Nanobody variants against ArcR of Staphylococcus aureus

The target is the crp-type helix-turn-helix domain of ArcR, a transcriptional regulator from Staphylococcus aureus.

Target sequence: KFAKDRIIKLLCHLCQTVGYDQDEFYEIKQFLTIQLMSDMAGISRETAGHIIHELKDEKLVVKDHKNWLVSKHL

Starting nanobody, numbered sequentially along the chain: QVQLQESGGGLVQPGGSLRLSCAASGFTFSLYYMSWVRQAPGEGREWVSRINSTGRKTYYADSVKGRFTIARDNVKNTLYLLMDSLKSDDTAVYYCARQSFDRDGEFTVLYWGQGTQVTVSS

A model of the two together, with the target as the first chain:
Amino acid sequence: KFAKDRIIKLLCHLCQTVGYDQDEFYEIKQFLTIQLMSDMAGISRETAGHIIHELKDEKLVVKDHKNWLVSKHL
Amino acid sequence: QVQLQESGGGLVQPGGSLRLSCAASGFTFSLYYMSWVRQAPGEGREWVSRINSTGRKTYYADSVKGRFTIARDNVKNTLYLLMDSLKSDDTAVYYCARQSFDRDGEFTVLYWGQGTQVTVSS
């Protein structure tokens, strides 16, 4: 239950601190991986991966090569 | 890797027109602000125009407003600059750029093309 909320909260925090305005998205200008997100959110890498996959399916997160973009509607 | 390749520059007389193109690859073109920036000899780079990810919002420097038109084709991953009523002051190397904005609202250019020369001479 709280795992998805933790990832969303983390992504919102990253948008606020290191996000750059890229129109419909915030562009995260910091090195970021699923493993790092899981560590920062205090959940397993596997759980973080499933949550990120859900957010990608909803078009709320996009990974464009090494560039992470987060929808402003997250 | 991000690649931006400008073309369409050349020598033109005052009052003439040119269409610049920029072929983009190595990133998902349709997600990003794109811009044109120019650099005249001995000067710093000057922002010319910007277009949002969908192409619905366009922005122009006062010096080119009404004469230049920025456009994009998200299917062909190509950015355009249509330049009309060219003046000698428009002589410069024109660069295609992938742009974003930092937290203070200042634009940031992360990637540039090699540029295409536009020379307006009588």

All structures and binding outcomes described here are computed predictions, not experimental measurements.

The first mutant, T28I in CDR1 of the nanobody, leaves predicted binding essentially unchanged. Threonine hydrogen-bonds to target D64 through both backbone and side chain. Isoleucine keeps the backbone bond and exchanges the other for packing, while binder L31 shifts from target D64 to V62 and L69. The hydroxyl appears dispensable. The starting design remains the parent, the best design so far, from which each new mutant is made.

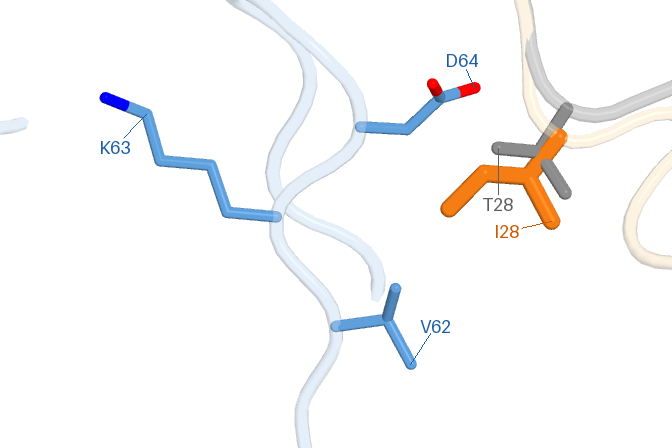
T28I beside target V62, K63 and D64, with the old side chain in gray, the new one in orange and target residues in blue. Only one of the repeated predictions is pictured each time, with dashes for its possible hydrogen bonds; the discussion ignores those that don't recur across predictions.

Y33F, also in CDR1, is predicted to destabilize the complex greatly and is discarded. The tyrosine lies against target Q22 and D23, with a backbone hydrogen bond to Q22. Phenylalanine lacks only the hydroxyl, which suggests that this group matters, but the mutant cannot be placed reliably on the target, so its contacts offer no explanation.

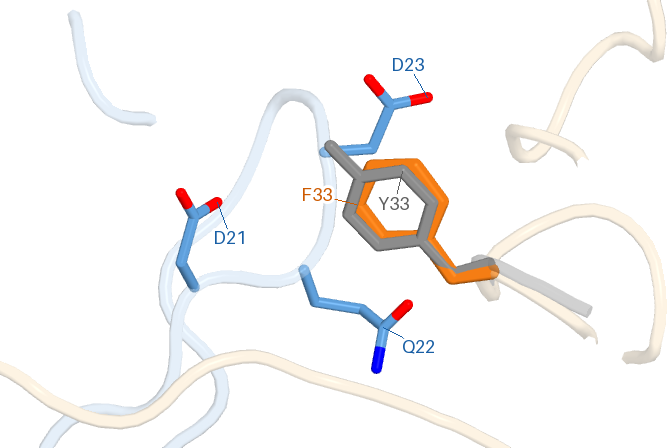
Y33F with target D21, Q22 and D23.

With D102V in CDR3, predicted affinity is about the same, and the parent stays. Aspartate and valine both rest against target Y20, so this contact does not seem to require a negative charge.

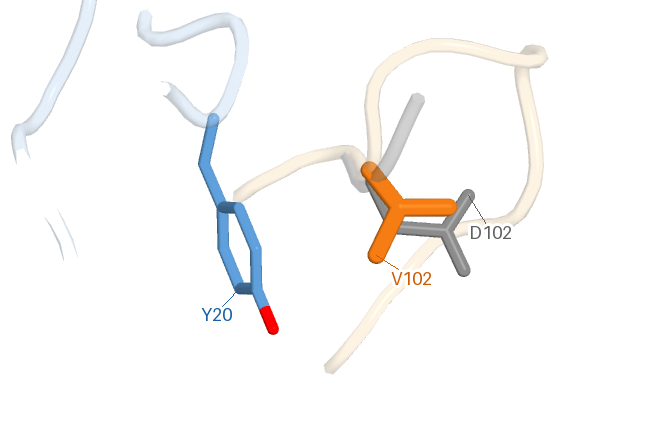
D102V next to target Y20.

T28R weakens the modelled interaction and is not kept. Arginine retains the backbone bond to target D64 and lies against V62 and D64, but forms no salt bridge in place of the threonine's side-chain bond. Farther away, binder N52 loses its hold on target D23. Since isoleucine is tolerated here, the long, charged side chain is a likelier cause than the missing hydroxyl.

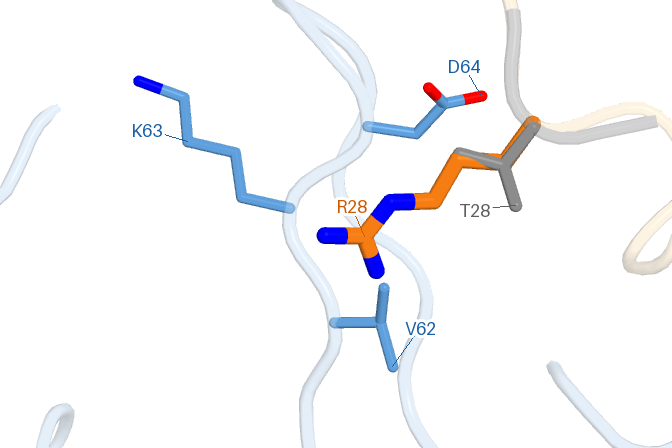
T28R with target V62, K63 and D64.

The CDR2 replacement T54L makes no appreciable difference to predicted binding, and the parent is retained. Either side chain only grazes target D23, so the larger hydrophobic surface of leucine probably finds little to cover.

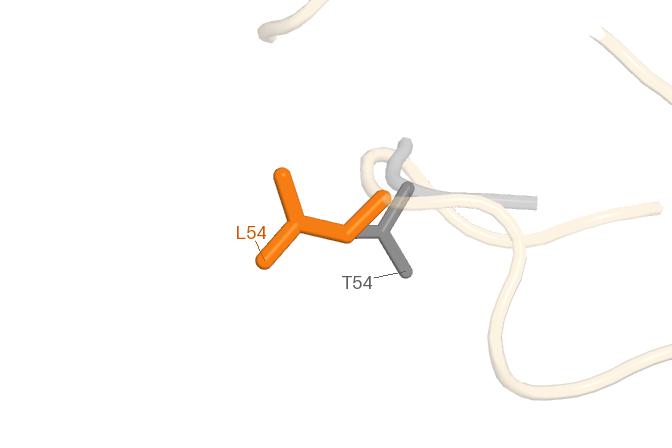
T54L, with no target residue near enough to draw.

For the triple mutant L31I/Y33R/S53K, spanning CDR1 and CDR2, predicted affinity is lower. R33 forms salt bridges with target D21 and D23, and K53 forms one with target E24. However, the hydrogen bonds from binder positions 52 and 53 to D23 disappear, and I31 lacks the leucine's contact with target F25. Matching the charge of this acidic stretch apparently does not make up for the lost fit, although no single replacement can be blamed. None is carried forward.

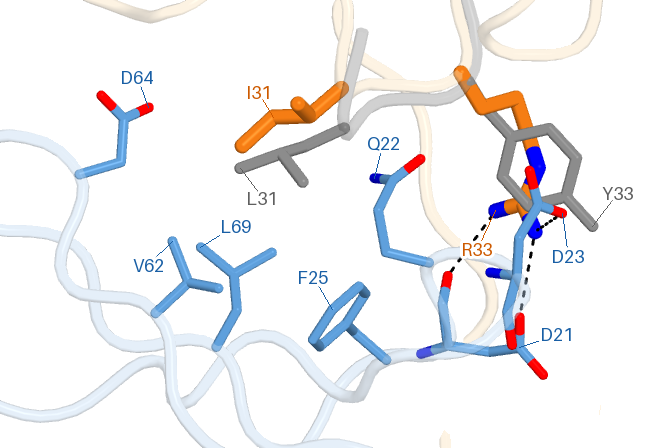
Y33R and L31I among target D21, Q22, D23, F25, V62, D64 and L69.

T28I/D102G/L110D is predicted to stabilize the complex and becomes the parent. In CDR3, L110 hardly reaches the target, whereas D110 forms a salt bridge with target K29, despite lying near the like charge of E27. G102 largely gives up contact with target Y20, but binder S100 now packs against that ring and hydrogen-bonds to K29. I28 again rests on target D64. Because T28I alone is neutral, the CDR3 changes are a plausible source of the gain, though their contributions cannot be separated.

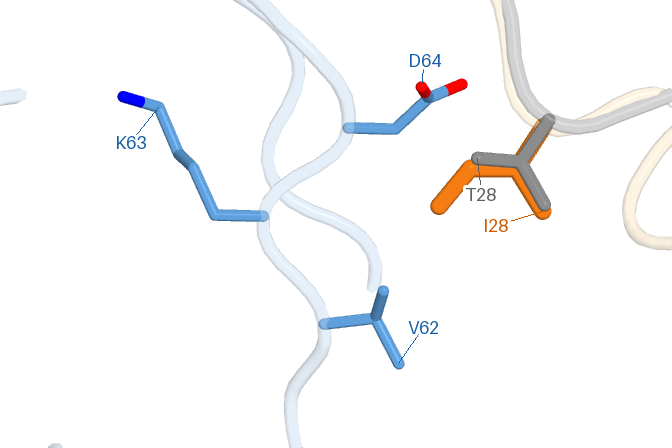
The T28I replacement of the triple mutant, with target V62, K63 and D64.

F101M, in CDR3, strengthens the modelled interaction and is carried forward. Both residues make a backbone-to-backbone hydrogen bond with D21, in a strand of the target, and methionine adds packing against the same residue. Its flexible, unbranched chain may settle against the strand more readily than a rigid ring.

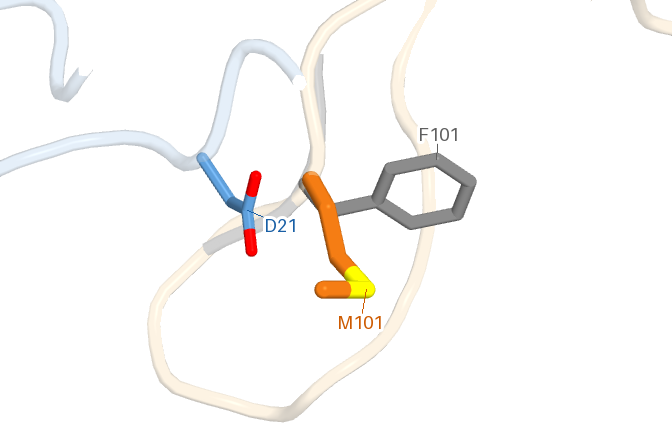
F101M beside target D21.

Predicted binding is reduced by Y32V in CDR1, so the tyrosine stays. It spans target Q22, D64 and L69 and hydrogen-bonds to D64, whereas valine reaches only Q22. A new salt bridge from binder R98 to D64 seems insufficient to replace a large side chain that contacts several strands at once.

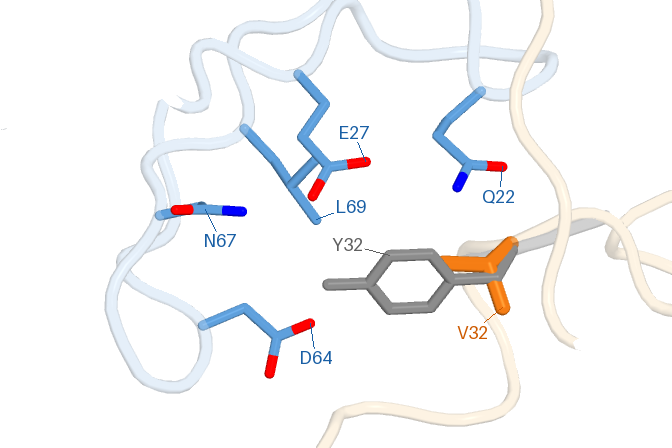
Y32V with target Q22, E27, D64, N67 and L69.

The Y33H mutant is far inferior by the score and is set aside. Histidine preserves the backbone bond to target Q22 and the packing against Q22 and D23, and even adds a hydrogen bond to the backbone of D21. Binder N52 and S100 lose packing on D23 and Q22 respectively, but the contacts do not account for so large a drop. Taken with Y33F, the result suggests that an aromatic ring alone is not enough, and that the full length or hydroxyl of tyrosine matters.

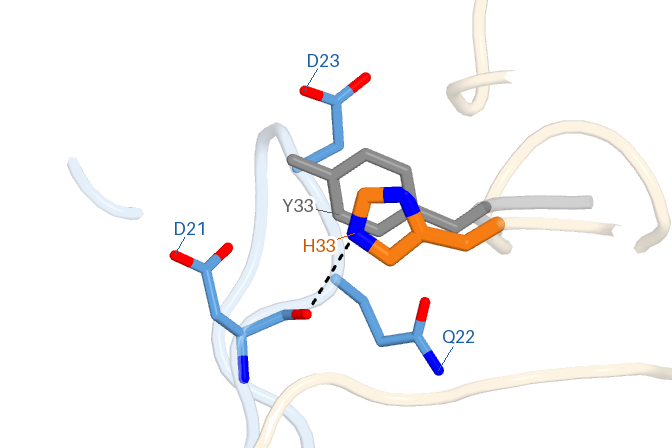
Y33H with target D21, Q22 and D23.

N52S, in CDR2, gives slightly higher predicted affinity and joins the parent. Serine still touches target D23 but lacks the asparagine's hydrogen bond to it. Meanwhile, binder K57 forms a salt bridge with D23, and binder T54 comes against target E24. The smaller residue may let its neighbors approach this acidic loop.

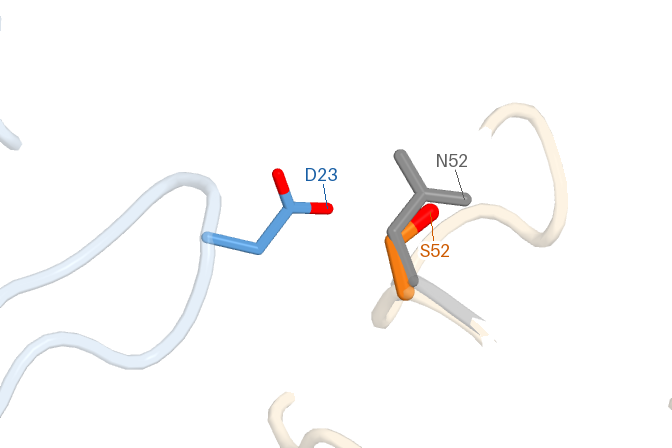
N52S next to target D23.

With F27R in CDR1, the modelled interaction gets weaker, and the parent stands. Phenylalanine only brushes target D64 and H65, and arginine makes no persistent contact with the target. Binder I28 loses its backbone bond to D64, binder Y32 loses a hydrogen bond to target N67, and binder R98 switches its salt bridge from target E27 to D64. The effect thus looks indirect: the phenylalanine may support the shape of CDR1.

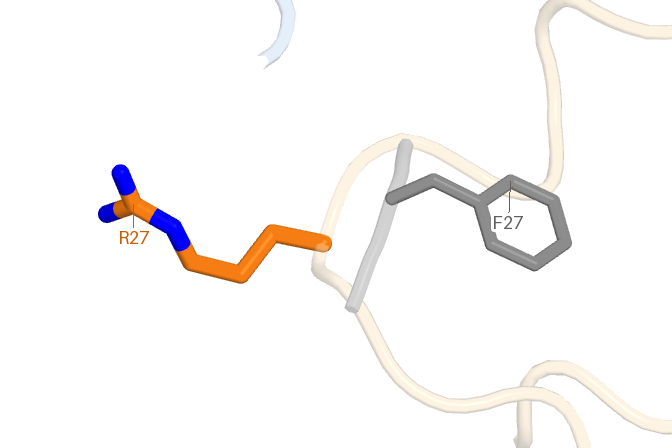
F27R, with the old binder superimposed on the new pose and no target residue near enough to draw.

Predicted binding is slightly improved by Q99T in CDR3, and this mutant becomes the parent. The hydrogen bond to target Q22 comes from the backbone and survives the replacement, while binder Y33 gains packing against target D21. The shorter side chain may help by adjusting the fit of nearby residues.

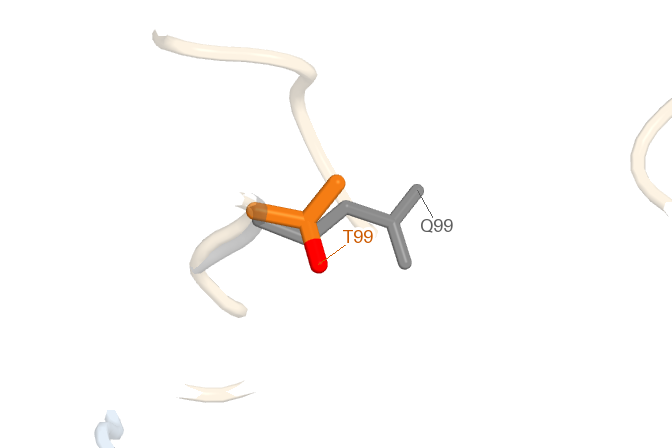
Q99T, with no target residue close enough to be shown.

M101V is predicted to destabilize the complex, and methionine is retained. Valine keeps both the backbone bond and the packing with target D21, so the local contacts do not explain the result. Elsewhere, binder Y32 loses contact with target L69, and binder R103 loses its bond to the backbone of target Q16. As methionine outranks both phenylalanine and valine, length combined with flexibility may be what suits this position.

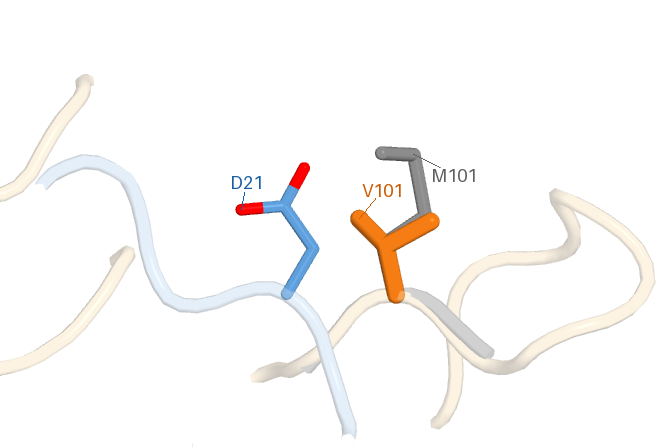
M101V beside target D21.

The best design overall carries T28I/N52S/Q99T/F101M/D102G/L110D. It is far superior to the starting nanobody by the score, and its interface is predicted with confidence.

Final sequence: QVQLQESGGGLVQPGGSLRLSCAASGFIFSLYYMSWVRQAPGEGREWVSRISSTGRKTYYADSVKGRFTIARDNVKNTLYLLMDSLKSDDTAVYYCARTSMGRDGEFTVDYWGQGTQVTVSS

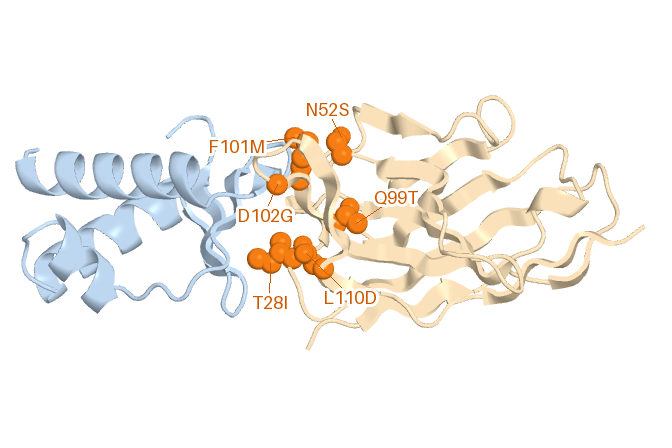
The whole final complex, with the target in pale blue, the binder in pale orange and the side chains that differ from the start as orange spheres.

The predictions favor a binder that grips the target's strand and loop from Y20 to E24. Backbone hydrogen bonds run from binder positions 33 and 99 to target Q22, and from position 101 to target D21. The preferred side chains are tyrosine at 33, flexible methionine at 101 and, by a small margin, threonine at 99. Around target D23, the favored arrangement has small polar residues at binder positions 52 and 53, with K57 supplying the opposite charge.

In CDR1, the predictions favor tyrosine at 32, linking target Q22 to D64, N67 and L69, beside a leucine at 31 that covers target F25, V62 and L69. Position 28 accepts threonine or isoleucine while its backbone bonds to D64. In CDR3, the best design pairs R98 with target E27 and D110 with target K29, and R103 reaches the target helix at Q16 and T17. Binder positions 54 and 102 appear more permissive.

The replacements to avoid, on these predictions, are phenylalanine or histidine at 33 above all, then valine at 32 or 101 and arginine at 27 or 28. Although the site is rich in acidic residues, every mutant that introduces arginine or lysine has lower predicted affinity, which suggests that added positive charge is no substitute for close packing and well-placed hydrogen bonds.